# Fitting a nanobody to a YwqK family antitoxin

The site on this target mixes two kinds of chemistry. Its strands present aromatic and other nonpolar side chains, while charged residues of both signs lie among them and in the neighboring loops. A binder has to cover the greasy surface without leaving those charges short of partners.

The target is a YwqK family toxin-antitoxin system antitoxin from Flavobacteriales, possibly a single domain of it, and the binder is a 120-residue nanobody (VHH). All structures and outcomes here come from computation, so experiments could show different effects on binding.

Target sequence: MSIFSYNSNHKIITALLVVGWAVFHFVGNKDAERTFENGQVRSRGGTLNAKNHGLWIWYHTNGTKKMQGRFENGKRQGVWTSWNSKGIKILECTYIDDRLEGEYITWDNSGERQKTVVYKNDKEIH

Starting nanobody: QVQLVESGGGLVQAGGSLRLSCAASGSTFSTYNMGWYRQAPGKQREVVATSTSDGSTNYADSVKGRFTISRDNDKNTVDLQMNNLKPEDTADYYCRAQPRHMPDGDFEYWGQGTQVTVSS

In silico complex, binder last:
Amino acid sequence: MSIFSYNSNHKIITALLVVGWAVFHFVGNKDAERTFENGQVRSRGGTLNAKNHGLWIWYHTNGTKKMQGRFENGKRQGVWTSWNSKGIKILECTYIDDRLEGEYITWDNSGERQKTVVYKNDKEIH
Amino acid sequence: QVQLVESGGGLVQAGGSLRLSCAASGSTFSTYNMGWYRQAPGKQREVVATSTSDGSTNYADSVKGRFTISRDNDKNTVDLQMNNLKPEDTADYYCRAQPRHMPDGDFEYWGQGTQVTVSS
Repeated sequence: MSIFSYNSNHKIITALLVVGWAVFHFVGNKDAERTFENGQVRSRGGTLNAKNHGLWIWYHTNGTKKMQGRFENGKRQGVWTSWNSKGIKILECTYIDDRLEGEYITWDNSGERQKTVVYKNDKEIH
Repeated sequence: QVQLVESGGGLVQAGGSLRLSCAASGSTFSTYNMGWYRQAPGKQREVVATSTSDGSTNYADSVKGRFTISRDNDKNTVDLQMNNLKPEDTADYYCRAQPRHMPDGDFEYWGQGTQVTVSS
């Protein structure tokens, strides 16, 4: 019966496509971890299709966060934050497709706000 | 994500001039710290000149007064004007791009280089 024969071939073809898709996805994803000379974690993040993707975190030599932010398709996207080695936020800014957009805020090493600069499409507008 | 292509190298007599150009593609140029580096045969790669995204420039002592770095954010280029060239300037010259506010040594991009030979 052609319907049943087609149905059997469709399941086989579908299974092969699903396996192929899974292999492609598995090969396309890589986690990356880099270390200082003493073996402590320096940065951690992933890639998708050989481009930086997802949350990336960098560390000071004492193990506290230094910087974090997200990549999409290899481009910085969203809020990016930096801290000094005492855990005090010293920088916050926003990227859209690797371009600075909006407030660029800095604080000194004691946590007091230093200045705010406003960007539009990578250009300081004030 | 950034691709860099250098041009302008070649053979020149001592006392001559060359202008190197580095064209960047694939990402927004204005948020990158740009630099020219060089490597002579048998030596370590060294900084020649830098142009940070905020407009600041710095030069190696050996090239101050002879070399000028300039950037054009509209053309996505960074150039190195090299005047009064000396045989000691013979090297492969590399363009480097590093995204603003990233830790040193992470996500830096290099061109393939352009060779400069200065004959005596």

Residues are numbered sequentially along each chain, not by an antibody scheme. Each step is compared with the parent sequence, the best design up to that point. The starting nanobody cannot be placed reliably on the target.

## Step 1: D106Q

Replacing the binder's D106 with glutamine, in CDR3, has a negative predicted effect. The substitution removes a charge but keeps a polar side chain. Neither version has a dependable position on the target, so no contacts can explain the result. The starting sequence remains the parent.

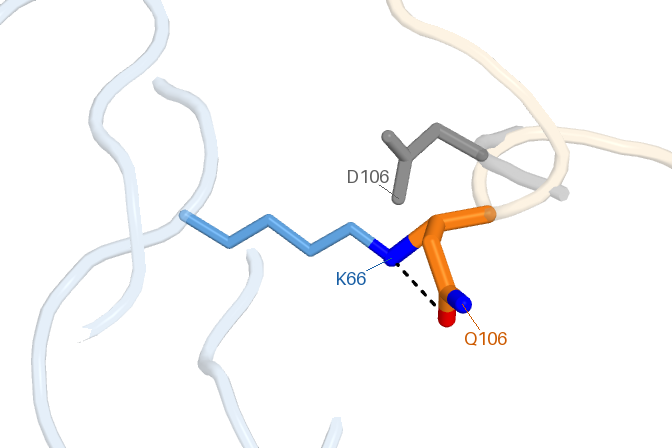
D106Q near target K66, with the old binder laid onto the new pose; in close-ups the old side chain is gray, the new one orange and the target's residues blue. In every panel, a dashed line is a polar contact in that particular model; the text follows the consensus of the predictions, so the two can differ.

## Step 2: R100I

R100I, also in CDR3, is computed to be favorable. The nanobody now has a defined pose, in which the backbone of its I100 hydrogen-bonds to target R76. Because that bond uses the main chain, the side chain's role must be inferred: a compact, uncharged group may sit more easily beside R76 than a long, positive one. R100I enters the parent sequence.

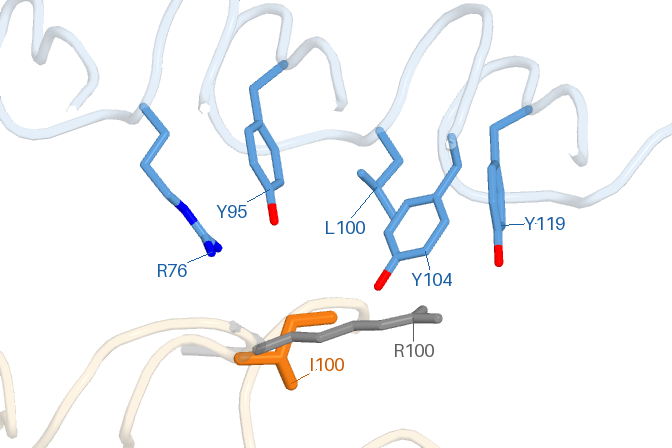
R100I with target R76, Y95, L100, Y104 and Y119.

## Step 3: P103D

For P103D, the predicted effect is negative. The CDR3 proline rests against target W58 and M67, whereas the aspartate variant has no trustworthy pose. Proline offers a nonpolar ring and restricts the backbone, and losing either property could unsettle the loop. P103 stays.

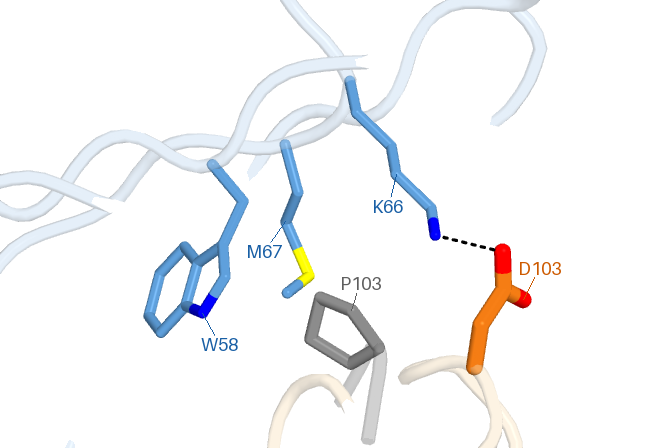
P103D with target W58, K66 and M67.

## Step 4: H101Y

Tyrosine in place of the binder's H101 is computed to be unfavorable. This CDR3 histidine touches target L91 and Y104 and hydrogen-bonds to target Y95 and Y104. With tyrosine, the binding geometry becomes uncertain. A longer ring with its polar group at the tip probably cannot reproduce the bonds made by histidine's ring nitrogens, and H101 is retained.

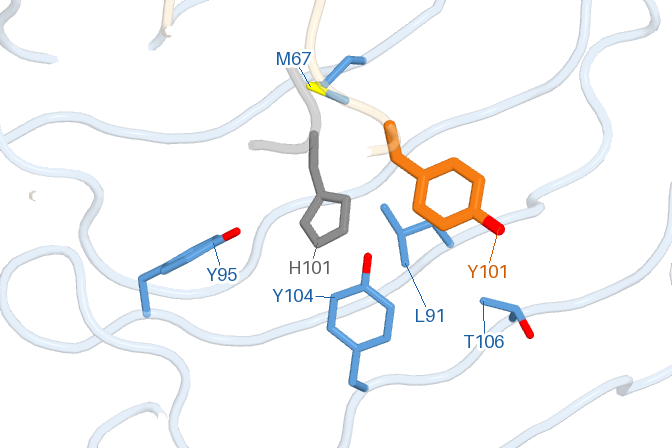
H101Y with target M67, L91, Y95, Y104 and T106.

## Step 5: M102I

The predicted effect of M102I, the next position along CDR3, is positive. Methionine lies against target W58 and W80, and isoleucine keeps those contacts while also reaching target F71. A branched, less flexible side chain may fit this aromatic cluster more snugly. A main-chain hydrogen bond between the binder's framework Q1 and target G74 disappears, but the design still improves. The parent now carries R100I and M102I.

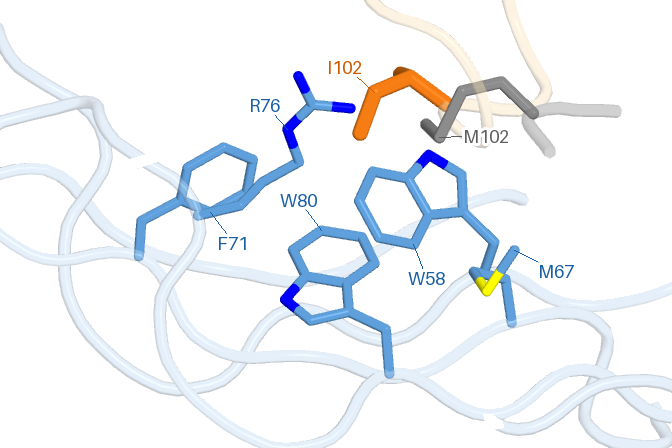
M102I with target W58, M67, F71, R76 and W80.

## Step 6: Y32K

In CDR1, Y32K has a negative predicted effect. The tyrosine hydrogen-bonds to target D98. Lysine forms a salt bridge with that aspartate, but also brings its positive charge close to target R76. Repulsion plausibly outweighs both the new ion pair and a contact gained between binder Q1 and target G74. Y32 is kept.

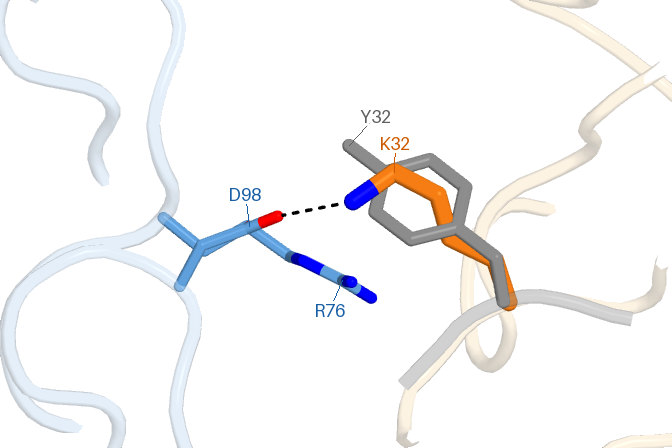
Y32K with target R76 and D98.

## Step 7: F107W

Enlarging the binder's F107 to tryptophan is computed to be unfavorable. This CDR3 phenylalanine nestles against target N52, W56, W58 and F71, while tryptophan retains only N52. CDR1 suffers too: binder S30 loses its packing against target D122, and binder T31 loses its backbone hydrogen bond to target R76 and its bond to the backbone of target D98. These distant losses suggest that the larger ring shifts the whole nanobody. The parent is unchanged.

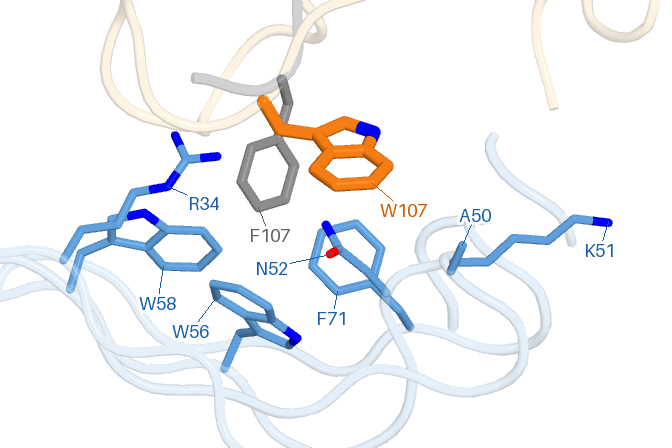
F107W with target R34, A50, K51, N52, W56, W58 and F71.

## Step 8: T31I

T31I, in CDR1, has a strongly negative predicted effect. The threonine hydrogen-bonds to target R76 through both backbone and side chain, bonds to the backbone of target D98, and touches target Y95 and L100. The isoleucine variant cannot be positioned with confidence. Isoleucine keeps the branching but adds bulk and lacks the hydroxyl, which likely breaks up this polar network. T31 remains.

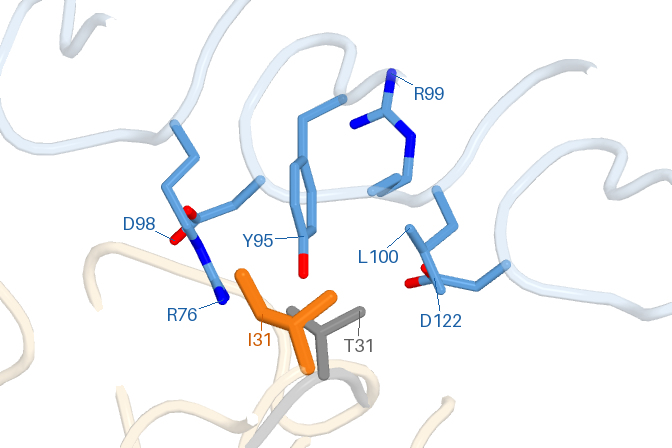
T31I, with the variant laid onto the earlier design's pose, among target R76, Y95, D98, R99, L100 and D122.

## Step 9: I100F

Phenylalanine at binder position 100 is computed to be highly unfavorable. Isoleucine supports the backbone hydrogen bond to target R76, but with phenylalanine no reliable complex emerges. Being uncharged and nonpolar is apparently not enough here, and a broad ring may be too large for the space. I100 stays in the parent.

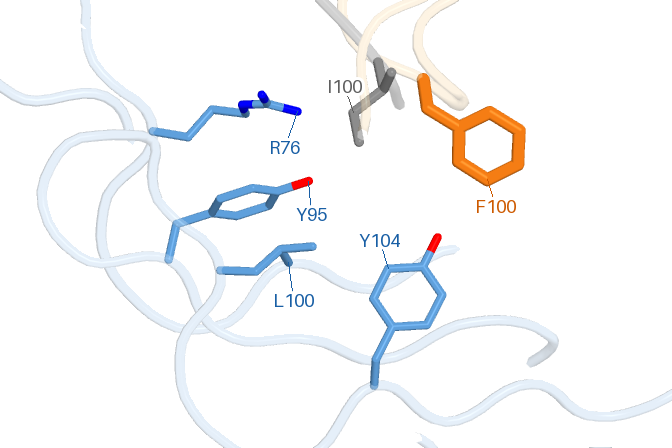
I100F with target R76, Y95, L100 and Y104.

## Step 10: P103F

The predicted effect of P103F is negative by a wide margin. In the current parent, the proline contacts target W58 and K66, and the phenylalanine variant loses a well-defined pose. A nonpolar replacement does not succeed where aspartate failed, which points toward proline's shape or backbone constraint. The substitution is dropped.

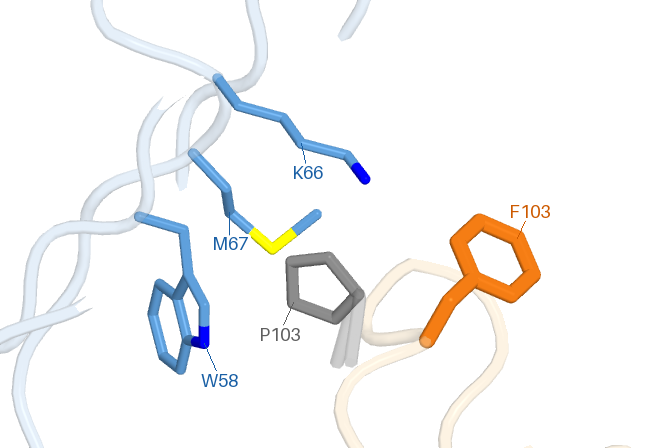
P103F with target W58, K66 and M67.

## Step 11: P103T

P103T is computed to be very unfavorable. Threonine is much nearer to proline in size, yet the arrangement that holds the ring against target W58 and K66 gives way to an uncertain placement. With charged, aromatic and small polar replacements all faring worse, the simplest inference is that proline shapes this part of CDR3. It is retained.

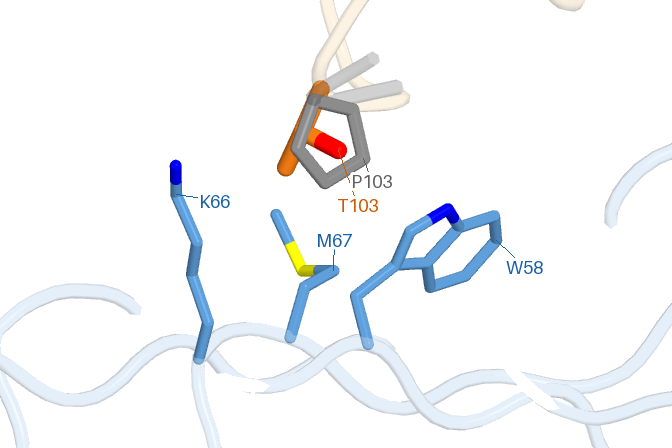
P103T, with the variant laid onto the earlier design's pose, beside target W58, K66 and M67.

## Step 12: I102W

Changing the binder's I102 to tryptophan has a large negative predicted effect. Isoleucine fits among target W58, F71 and W80, while tryptophan leaves the nanobody without a credible pose. The cluster accepts methionine and favors isoleucine, so it probably lacks room for a fused ring. I102 is kept.

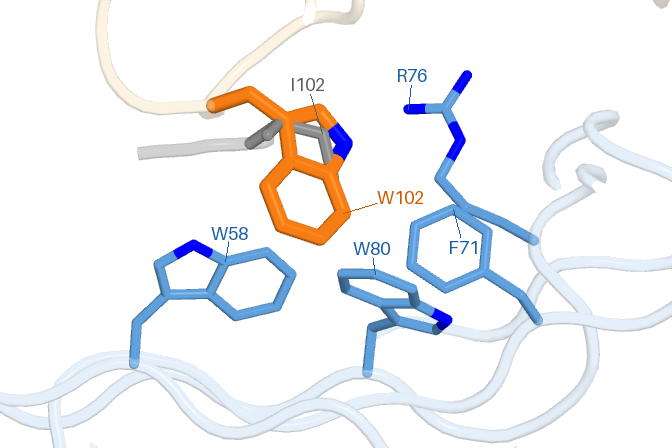
I102W, with the variant laid onto the earlier design's pose, among target W58, F71, R76 and W80.

## Step 13: D106Q

On the parent carrying R100I and M102I, D106Q is computed to be strongly favorable. The aspartate lies against target R34 and forms salt bridges with target R34 and R42. Glutamine gives up those ion pairs, stays against R34, and hydrogen-bonds to target S43 and W58. Elsewhere, binder D104 gains a salt bridge with target K66, and binder Q1 recovers its main-chain bond with target G74.

The longer amide can both donate and accept hydrogen bonds, which may let the loop settle into a better overall fit. The same substitution is unfavorable in step 1, so its value seems to depend on the rest of CDR3 already holding a pose. D106Q joins the parent sequence.

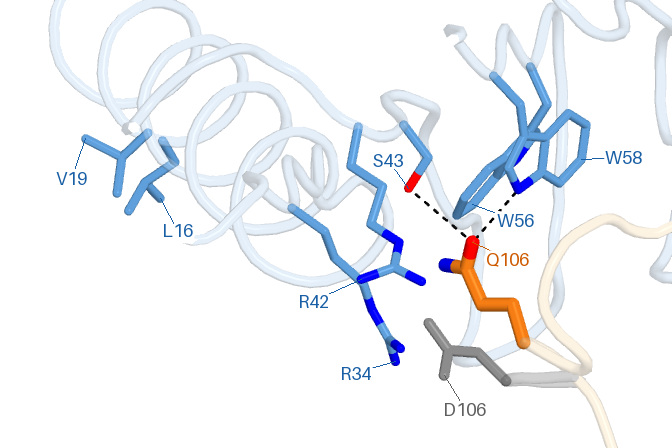
D106Q with target residues including R34, R42, S43, W56 and W58.

## Step 14: S27W

For S27W in CDR1, the predicted effect is negative. Serine hydrogen-bonds to target D98, whereas tryptophan finds no lasting partner on the target. The bond between binder Q1 and target G74 is lost as well, and a new salt bridge from binder D74 to target K123 apparently does not compensate. S27 stays.

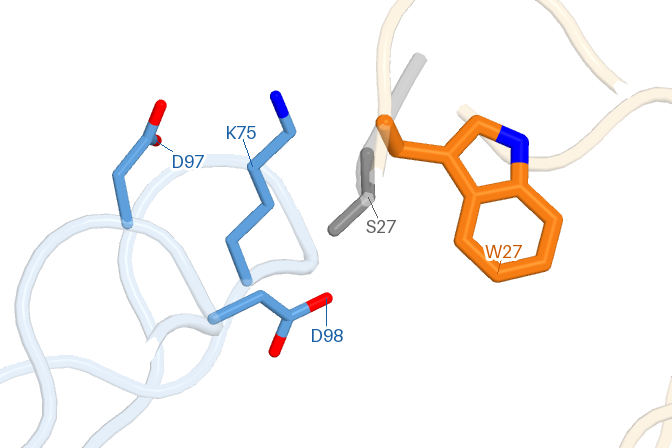
S27W with target K75, D97 and D98.

## Step 15: T31L

Leucine at binder position 31 is computed to be markedly unfavorable. The parent's threonine bonds to target R76 and D98 and touches target Y95 and L100, but the leucine variant has no dependable pose. Leucine and isoleucine branch differently and both fare badly, which suggests a need for threonine's hydroxyl, its small size, or both. T31 is retained.

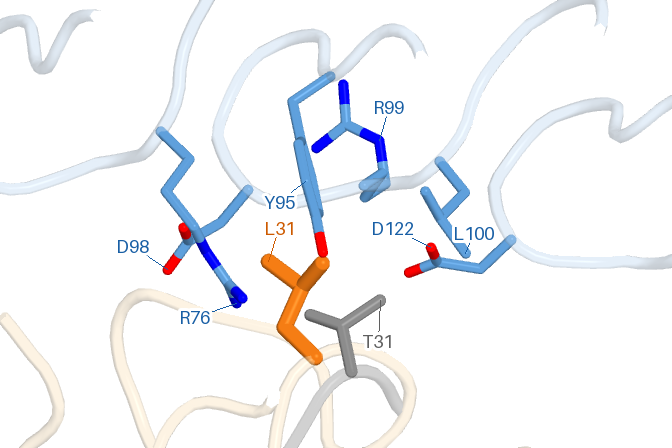
T31L, with the variant laid onto the earlier design's pose, among target R76, Y95, D98, R99, L100 and D122.

## The resulting design

The best design comes from step 13 and carries R100I, M102I and D106Q. It is computed to be far more favorable than the start, and its interface is modelled with confidence.

Final nanobody: QVQLVESGGGLVQAGGSLRLSCAASGSTFSTYNMGWYRQAPGKQREVVATSTSDGSTNYADSVKGRFTISRDNDKNTVDLQMNNLKPEDTADYYCRAQPIHIPDGQFEYWGQGTQVTVSS

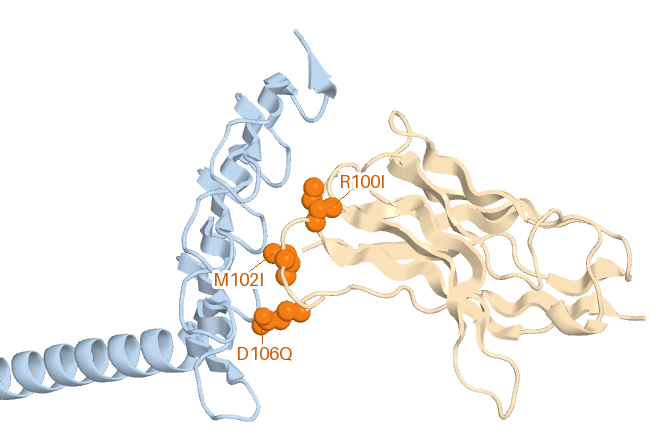
The final complex, with the target pale blue, the binder pale orange and the side chains that differ from the start as orange spheres.

## What this target wants from a binder

The predictions favor a CDR3 that fits the aromatic strands closely. In the final model, binder I102 lies against target W58 and W80, P103 against target W58, K66 and M67, and F107 against target N52, W56, W58 and F71. A branched aliphatic side chain suits binder positions 100 and 102, proline suits 103, and phenylalanine suits 107.

Polar contacts are favored around this core. Binder H101 bonds to target Y95 and Y104, and binder D104, whose position is never varied, pairs with target R42 and K66. Once the loop is seated, neutral glutamine is preferred at binder position 106, where it bonds to target S43 and W58. In CDR1, the hydroxyl-bearing S27, T31 and Y32 engage target D98, with T31 also holding target R76.

The predictions argue against larger aromatic side chains at binder positions 27, 100, 101, 102 and 107, against replacing P103, against bulkier nonpolar residues at 31, and against positive charge near target R76.